# Side-chain changes in a minibinder against uS10m

The target is small ribosomal subunit protein uS10m from Rhabditida.

Target sequence: MDKLYSKVNLEVRGHDKAVLRSYTTFLQTACHHLSIQCTPVEILGYIRWIQPLLRSKFVHKKYKLHYETRTYIRRMSIKNVTGSTMSTFLEYIERNIPEGVAMKVNSEEIVDLPPMIKNSMQKLIGN

Starting binder: QRFSFEEVVRRFGGPWPPADAPAPDAPPPPGSFEGDIYFLRQPGRNLVYVFEQVARDELELLEVRRLQ

The two are predicted to dock like this:
């Protein structure tokens, strides 16, 4: 029996917001071509990281160097997809991930009912 | 082979925060990381690294895929 996912959450991160915009547009277009229900893209801004550039024993002592890294974040979800469709979709989109982009995939699977309830967050077996 | 988020950033230049630093403008993640899959396209190469998060700060490398 093929798996059924109620929701698959996609989160993309990268250092170039134009690249992320282009990729999320690609994701939306791919969903349209495959007749997959998807949510609008959620734009979350960026995370700012200030990191020391070097350890002190490698740079002569009095230099404190920091650099800023900005990581932009966008999210979207697809809904009500089978495991077969999900596999096809993932294979297609991963071939097109731009350089320097990371994508997190979180899936919420629908578990058949009888005699079952759900194992997502609802808890019944929340031990 | 397993990596921390920091090791992935350092080694591959990935755009991920350290494990203990959530995104400031994002909703908090769920309390679970089970089953989360990460794809990282390495800059300058036609490689995609595929990781599974197996603990709060542990990513297990599942596969390195070469793109055409």
């Amino acid at each position: 029996m093929d798996k059924l996912y109620s929701k698959v959450n996609l989160e993309v991160r990268g250092h170039d917001k134009a690249v992320l915009r282009s990729y999320t547009t690609f994701l939306q277009t791919a969903c349209h071509h495959l007749s997959i229900q998807c949510t609008p893209v959620e734009i979350l801004g960026y995370i700012r990281w200030i990191q020391p550039l070097l350890r002190s024993k490698f740079v002569h002592k009095k230099y404190k160097l920091h650099y800023e890294t900005r990581t932009y974040i966008r999210r979207m979800s697809i809904k009500n997809v089978t495991g077969s469709t999900m596999s096809t979709f993932l294979e297609y989109i991963e071939r097109n991930i731009p350089e320097g982009v990371a994508m997190k995939v979180n899936s919420e699977e629908i578990v058949d009912l009888p005699p079952m309830i759900k194992n997502s967050m609802q808890k019944l077996i929340g031990n | 082979q397993r990596f921390s988020f920091e090791e992935v950033v350092r080694r591959f230049g990935g755009p991920w925060p350290p494990a203990d630093a959530p995104a400031p403008d994002a909703p908090p993640p769920p309390g679970s990381f089970e089953g989360d899959i990460y794809f990282l396209r390495q800059p300058g190469r036609n490689l995609v690294y595929v990781f599974e998060q197996v603990a709060r700060d542990e990513l297990e490398l599942l596969e390195v895929r070469r793109l055409q």

All structures and effects described here are computed predictions, not measurements, and real binding may differ.

## The paired strands

The first mutant is I37M, in the binder's first strand, where I37 forms a backbone hydrogen bond with target V105. Predicted association deteriorates relative to the reference, meaning the best design so far, here the starting binder. The mutant has no reliable placement on the target, which a backbone contact alone does not explain.

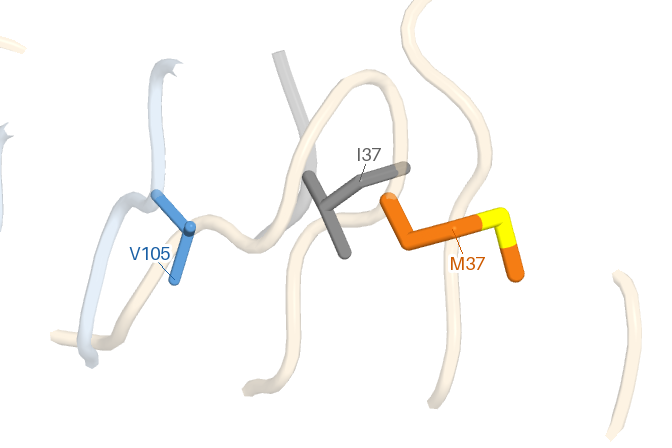
I37M overlaid on the reference pose beside target V105, with the old side chain gray, the new one orange and target residues blue. Only one of the repeated predictions is pictured each time, with dashes for its possible hydrogen bonds; the description keeps to bonds found in a majority of the models.

F39D and V48S come together. F39 lies against target E94, I97, M103 and V105, while V48, in the second strand, grazes target E94. The predicted consequence for complex formation is a large loss. No dependable binding mode remains, plausibly because polar side chains suit this mostly hydrophobic patch poorly.

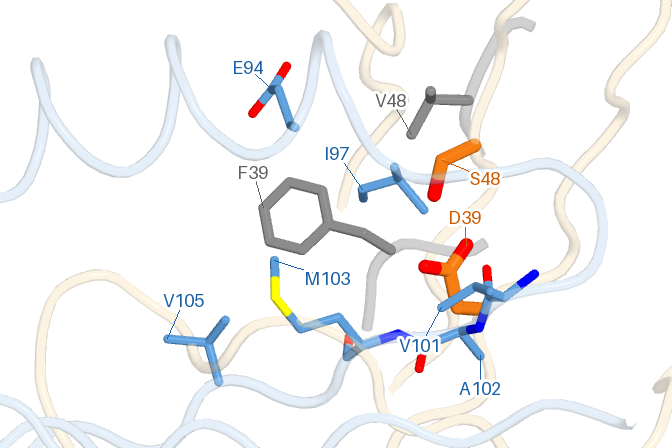
F39D and V48S overlaid on the reference pose, near target E94, I97, M103 and V105.

D36E lengthens a first-strand side chain that forms a salt bridge with target K104 and a hydrogen bond with target N106. It is predicted to be detrimental to binding. The complex becomes uncertain, perhaps because the extra methylene misplaces the carboxylate. The starting binder remains the reference.

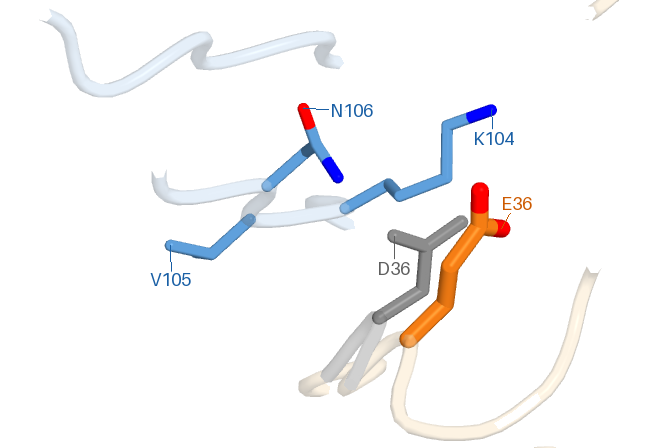
D36E beside target K104, V105 and N106.

## The helix face and the edges of the sheet

E63R reverses a charge in the third strand, where E63 has no stable target contact. With it, modelled association improves greatly. R63 forms a salt bridge with target E94, so attraction probably replaces an unfavorable pairing of nearby acids. This mutant becomes the reference.

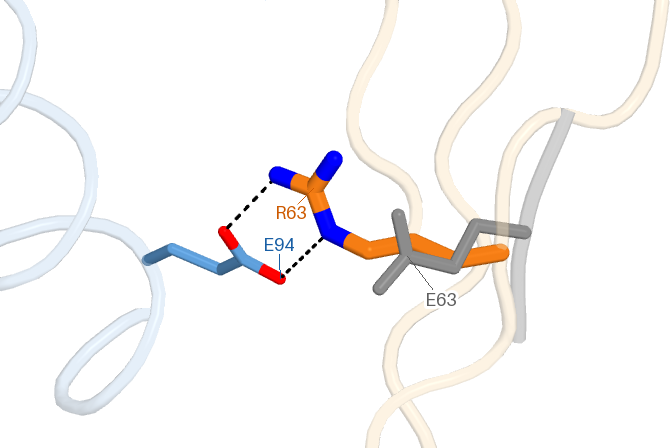
E63R beside target E94.

F33R replaces a first-strand phenylalanine that makes no lasting contact. The expected result is a gain in complex formation. R33 hydrogen-bonds to target N106, suggesting that a long polar side chain makes better use of this edge. F33R joins E63R in the reference.

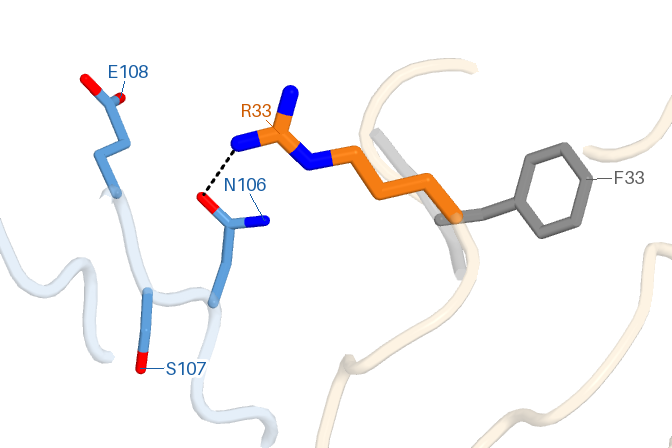
F33R near target N106, S107 and E108.

Next door, E34I replaces a glutamate that does not consistently reach the target. Applied to this binder, it is predicted to be neutral. Isoleucine finds no steady partner either, which may be why, and the reference keeps E34.

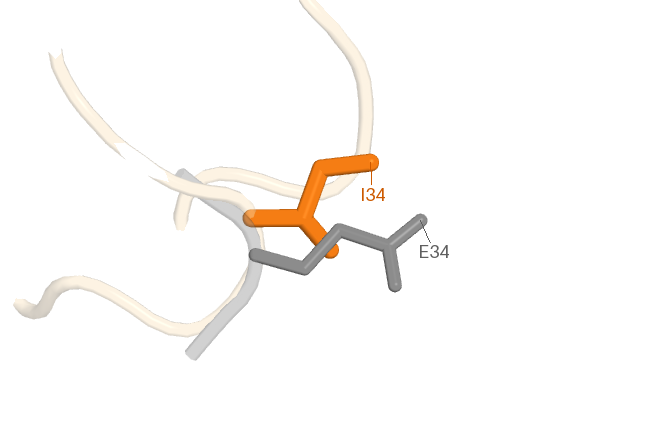
E34I, with no target residue close enough to draw.

I37S shrinks the residue whose backbone pairs with target V105. Computed association holds, and the change is not kept. Serine makes the same backbone hydrogen bond, so the pairing apparently needs no bulky hydrophobic side chain here.

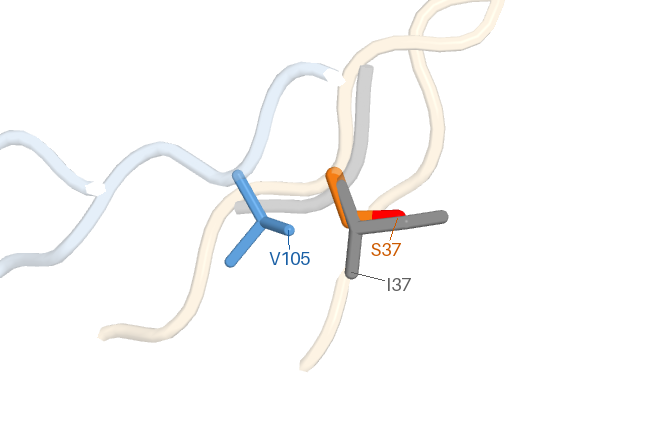
I37S beside target V105.

G31W puts a large ring on a loop glycine that only brushes target K104. The modelled consequence is a large loss of binding. The binder no longer settles convincingly on the target. Tryptophan may not fit, or the loop may need glycine's backbone freedom.

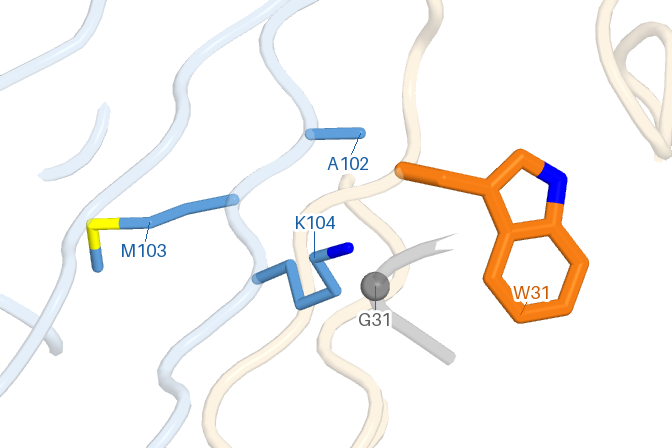
G31W overlaid on the reference pose, near target A102, M103 and K104.

## Along the first strand and its neighbors

R41M alters a well-connected first-strand residue. R41 rests against target I97, P98 and E99, hydrogen-bonds to the I97 backbone, forms a salt bridge with E99, and pairs its own backbone with target G100 and V101. The change is predicted to be detrimental. Methionine keeps the packing and backbone pairing but loses the polar side-chain contacts, although that loss need not be the cause.

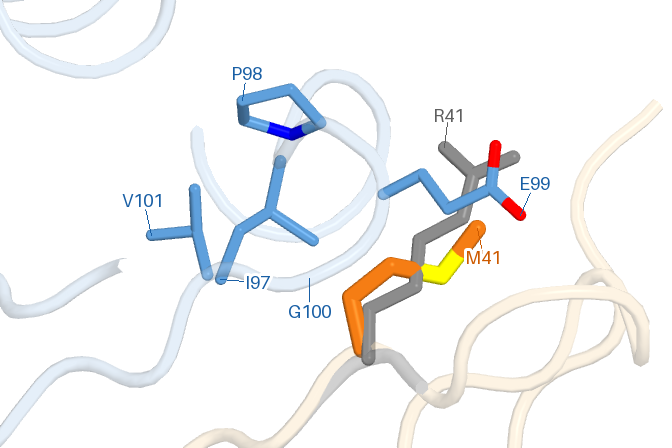
R41M beside target I97 through V101.

G35L adds a side chain to a first-strand glycine without a persistent target contact. Predicted association holds. New backbone bonds join binder L35, R33 and G31 to target S107, E109 and V111, respectively, while R33 releases target N106 and R41 loses its salt bridge to target E99. These effects may cancel, and G35 stays.

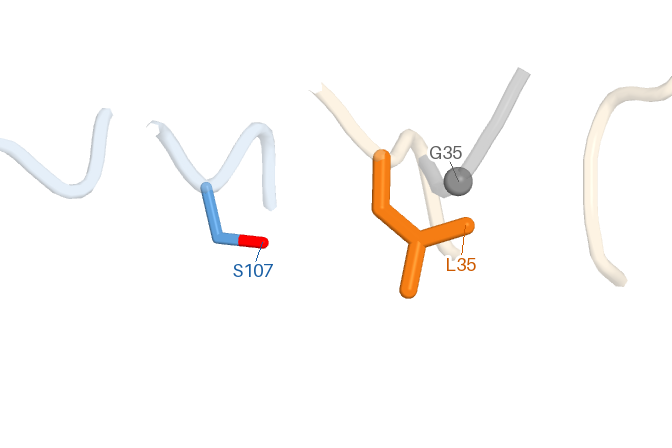
G35L beside target S107.

F39W and V48R enlarge both residues. In the reference, F39 touches target E94, M103 and V105, and V48 touches target E94 and I97. The computed effect on complex formation is a large loss. No trustworthy arrangement emerges, possibly through crowding. Both pairs of replacements at these positions fare badly, but neither isolates one change.

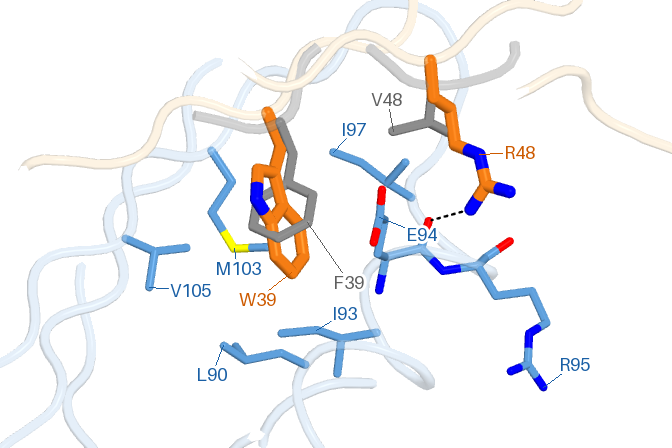
F39W and V48R among target L90, E94, I97, M103 and V105.

## The loops and the charged rim

P18M changes a loop proline that leans on target W49. It is predicted to be neutral for binding and is not kept. M18 only skims target R13, and binder L40 loses contact with target A102, but binder P22 now meets target W49 and may compensate.

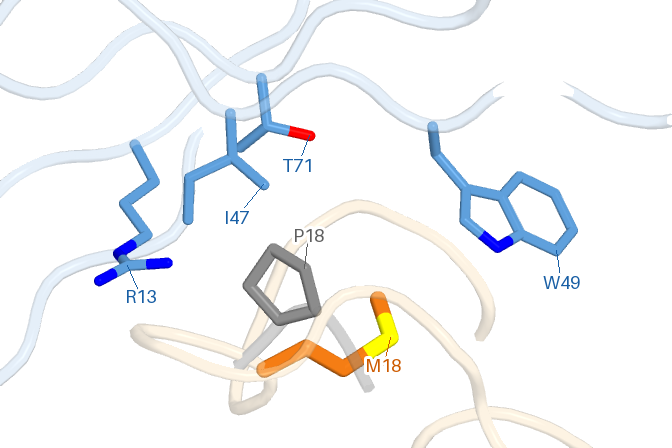
P18M near target R13, I47, W49 and T71.

R63K with L67E alters a salt-bridge partner of target E94 and a loop leucine lying against target R95. Modelled association deteriorates. K63 keeps the bridge and E67 still touches target R95, but binder R41 and R65 lose their bridges to target E99 and E94, respectively. The pair may disturb the wider charge network, though neither change can be blamed alone.

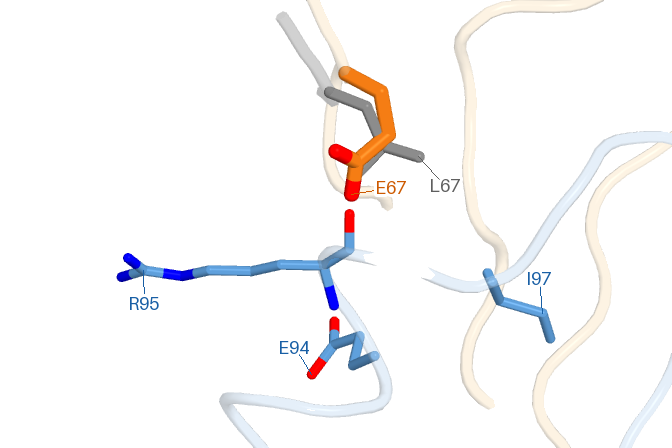
L67E near target E94, R95 and I97.

R41A truncates the arginine that reaches across target I97, P98 and E99. The prediction shows no real difference in complex formation, and R41 stays. Alanine still touches target I97 and E99 and pairs with the backbone of target G100 and V101. Arginine's polar side-chain contacts thus appear dispensable, and the contacts leave methionine's penalty unexplained.

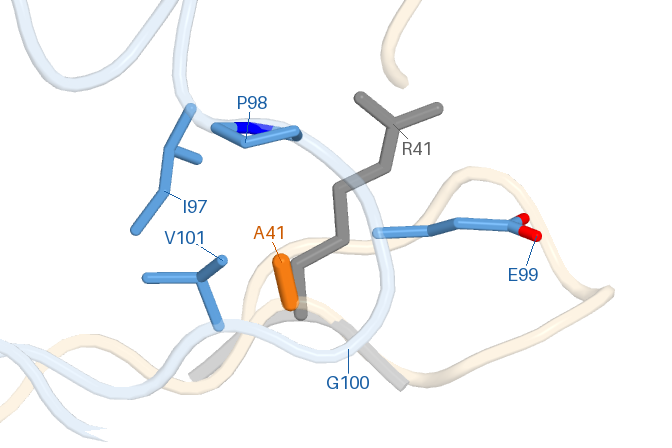
R41A beside target I97 through V101.

Q42E and R63M change a loop glutamine in light contact with target E99 and G100, and an arginine bridging to target E94. Together they are predicted to be strongly detrimental. Neither new residue holds a target contact, although binder F39 gains one with target I97. Losing the bridge and adding an acid near target E99 could both contribute.

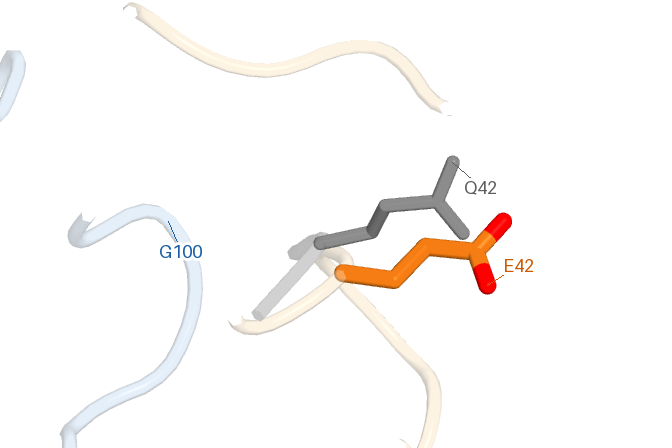
Q42E beside target G100.

## The first strand and the helix face again

L40I moves the branch point of a first-strand side chain resting on target A102. Association is expected to hold. I40 only grazes target V101 and A102, while binder P15 gains target V101 and binder P18 loses target W49. These small shifts seem to balance, and L40 stays.

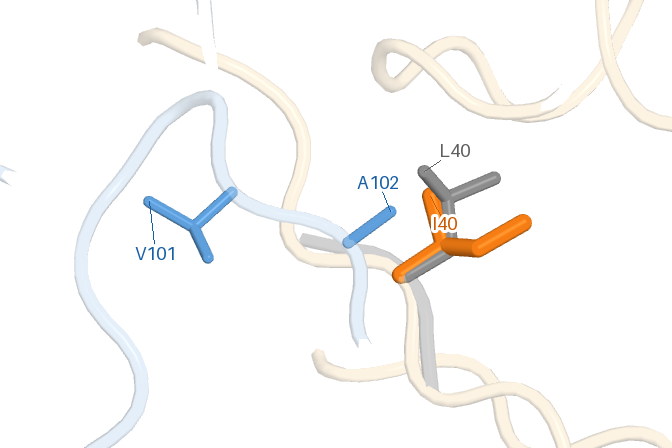
L40I beside target V101 and A102.

E34I returns alongside I37L. E34 has no steady partner, and I37 pairs with the backbone of target V105. The predicted consequence is a gain in binding, and both changes enter the reference. L37 keeps the pairing, I34 now contacts target E108, binder G31 forms backbone bonds with target V111 and D112, and binder P15 reaches target T71. Binder P18 and D36 stop packing against target W49 and K104, and R33 gives up target N106. Longer strand pairing may outweigh those losses. Since E34I alone is neutral, L37 probably matters, by itself or together with I34.

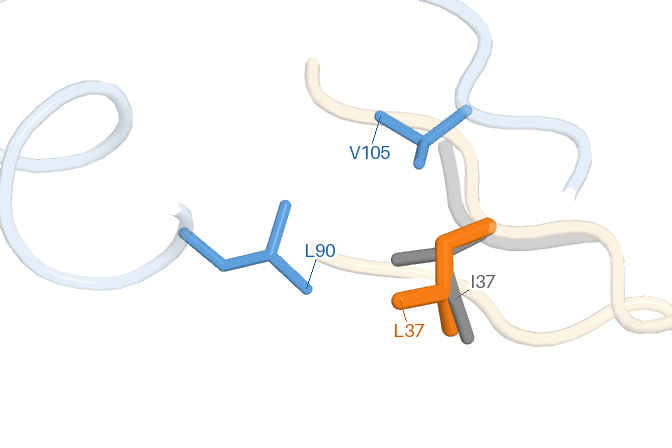
I37L near target L90 and V105.

R41I and R65N replace the arginine spanning target I97 to V101 and a third-strand arginine that bridges to target E94 while lying close to the like-charged target R95. Predicted association deteriorates sharply. I41 only brushes target V101 and A102 and loses its backbone pairing, N65 offers target E94 just a hydrogen bond, and binder P43 leaves target G100. A new salt bridge from binder D25 to target R75 apparently cannot make up for weakening both sites.

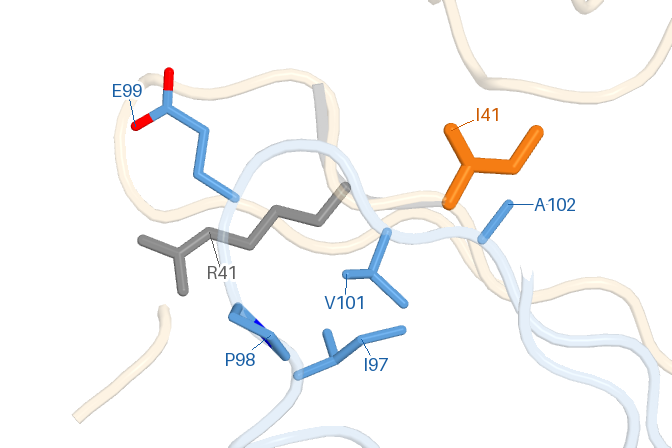
R41I near target I97, P98, E99, V101 and A102.

## What the target wants from a binder

The best design carries F33R, E34I, I37L and E63R, and is predicted to bind far better than the start, with a confidently modelled interface.

Final binder: QRFSFEEVVRRFGGPWPPADAPAPDAPPPPGSRIGDLYFLRQPGRNLVYVFEQVARDELELLRVRRLQ

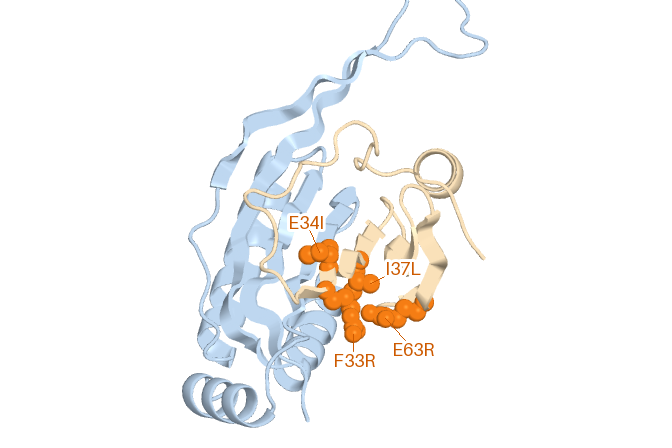
The final complex, with the target pale blue, the binder pale orange and side chains that differ from the start as orange spheres.

The predictions favor a binder whose residues 31 to 41 pair backbone to backbone along target G100 to D112. Beside that pairing, they favor the hydrophobic binder residues F39 and V48 against target I97, M103 and V105, and the short acid D36 near target N106. Binder P15 and W16 add packing around target A102, though neither is varied.

Positive charge facing target E94 is favored, most clearly arginine at binder position 63, with R65 alongside and L67 against target R95. Arginine also suits position 33, where it finally bridges to target E109, and I34 with L37 is favored as a pair. Positions 18, 35 and 40 tolerate the replacements tried. At position 41, backbone pairing seems to matter more than charge, since arginine and alanine both serve.

The predictions disfavor tryptophan at binder position 31, glutamate at 36, and methionine at 37 or 41. They also disfavor making 39 and 48 jointly polar or jointly larger, and the combinations R63K with L67E, Q42E with R63M, and R41I with R65N, each of which costs a salt bridge to target E94.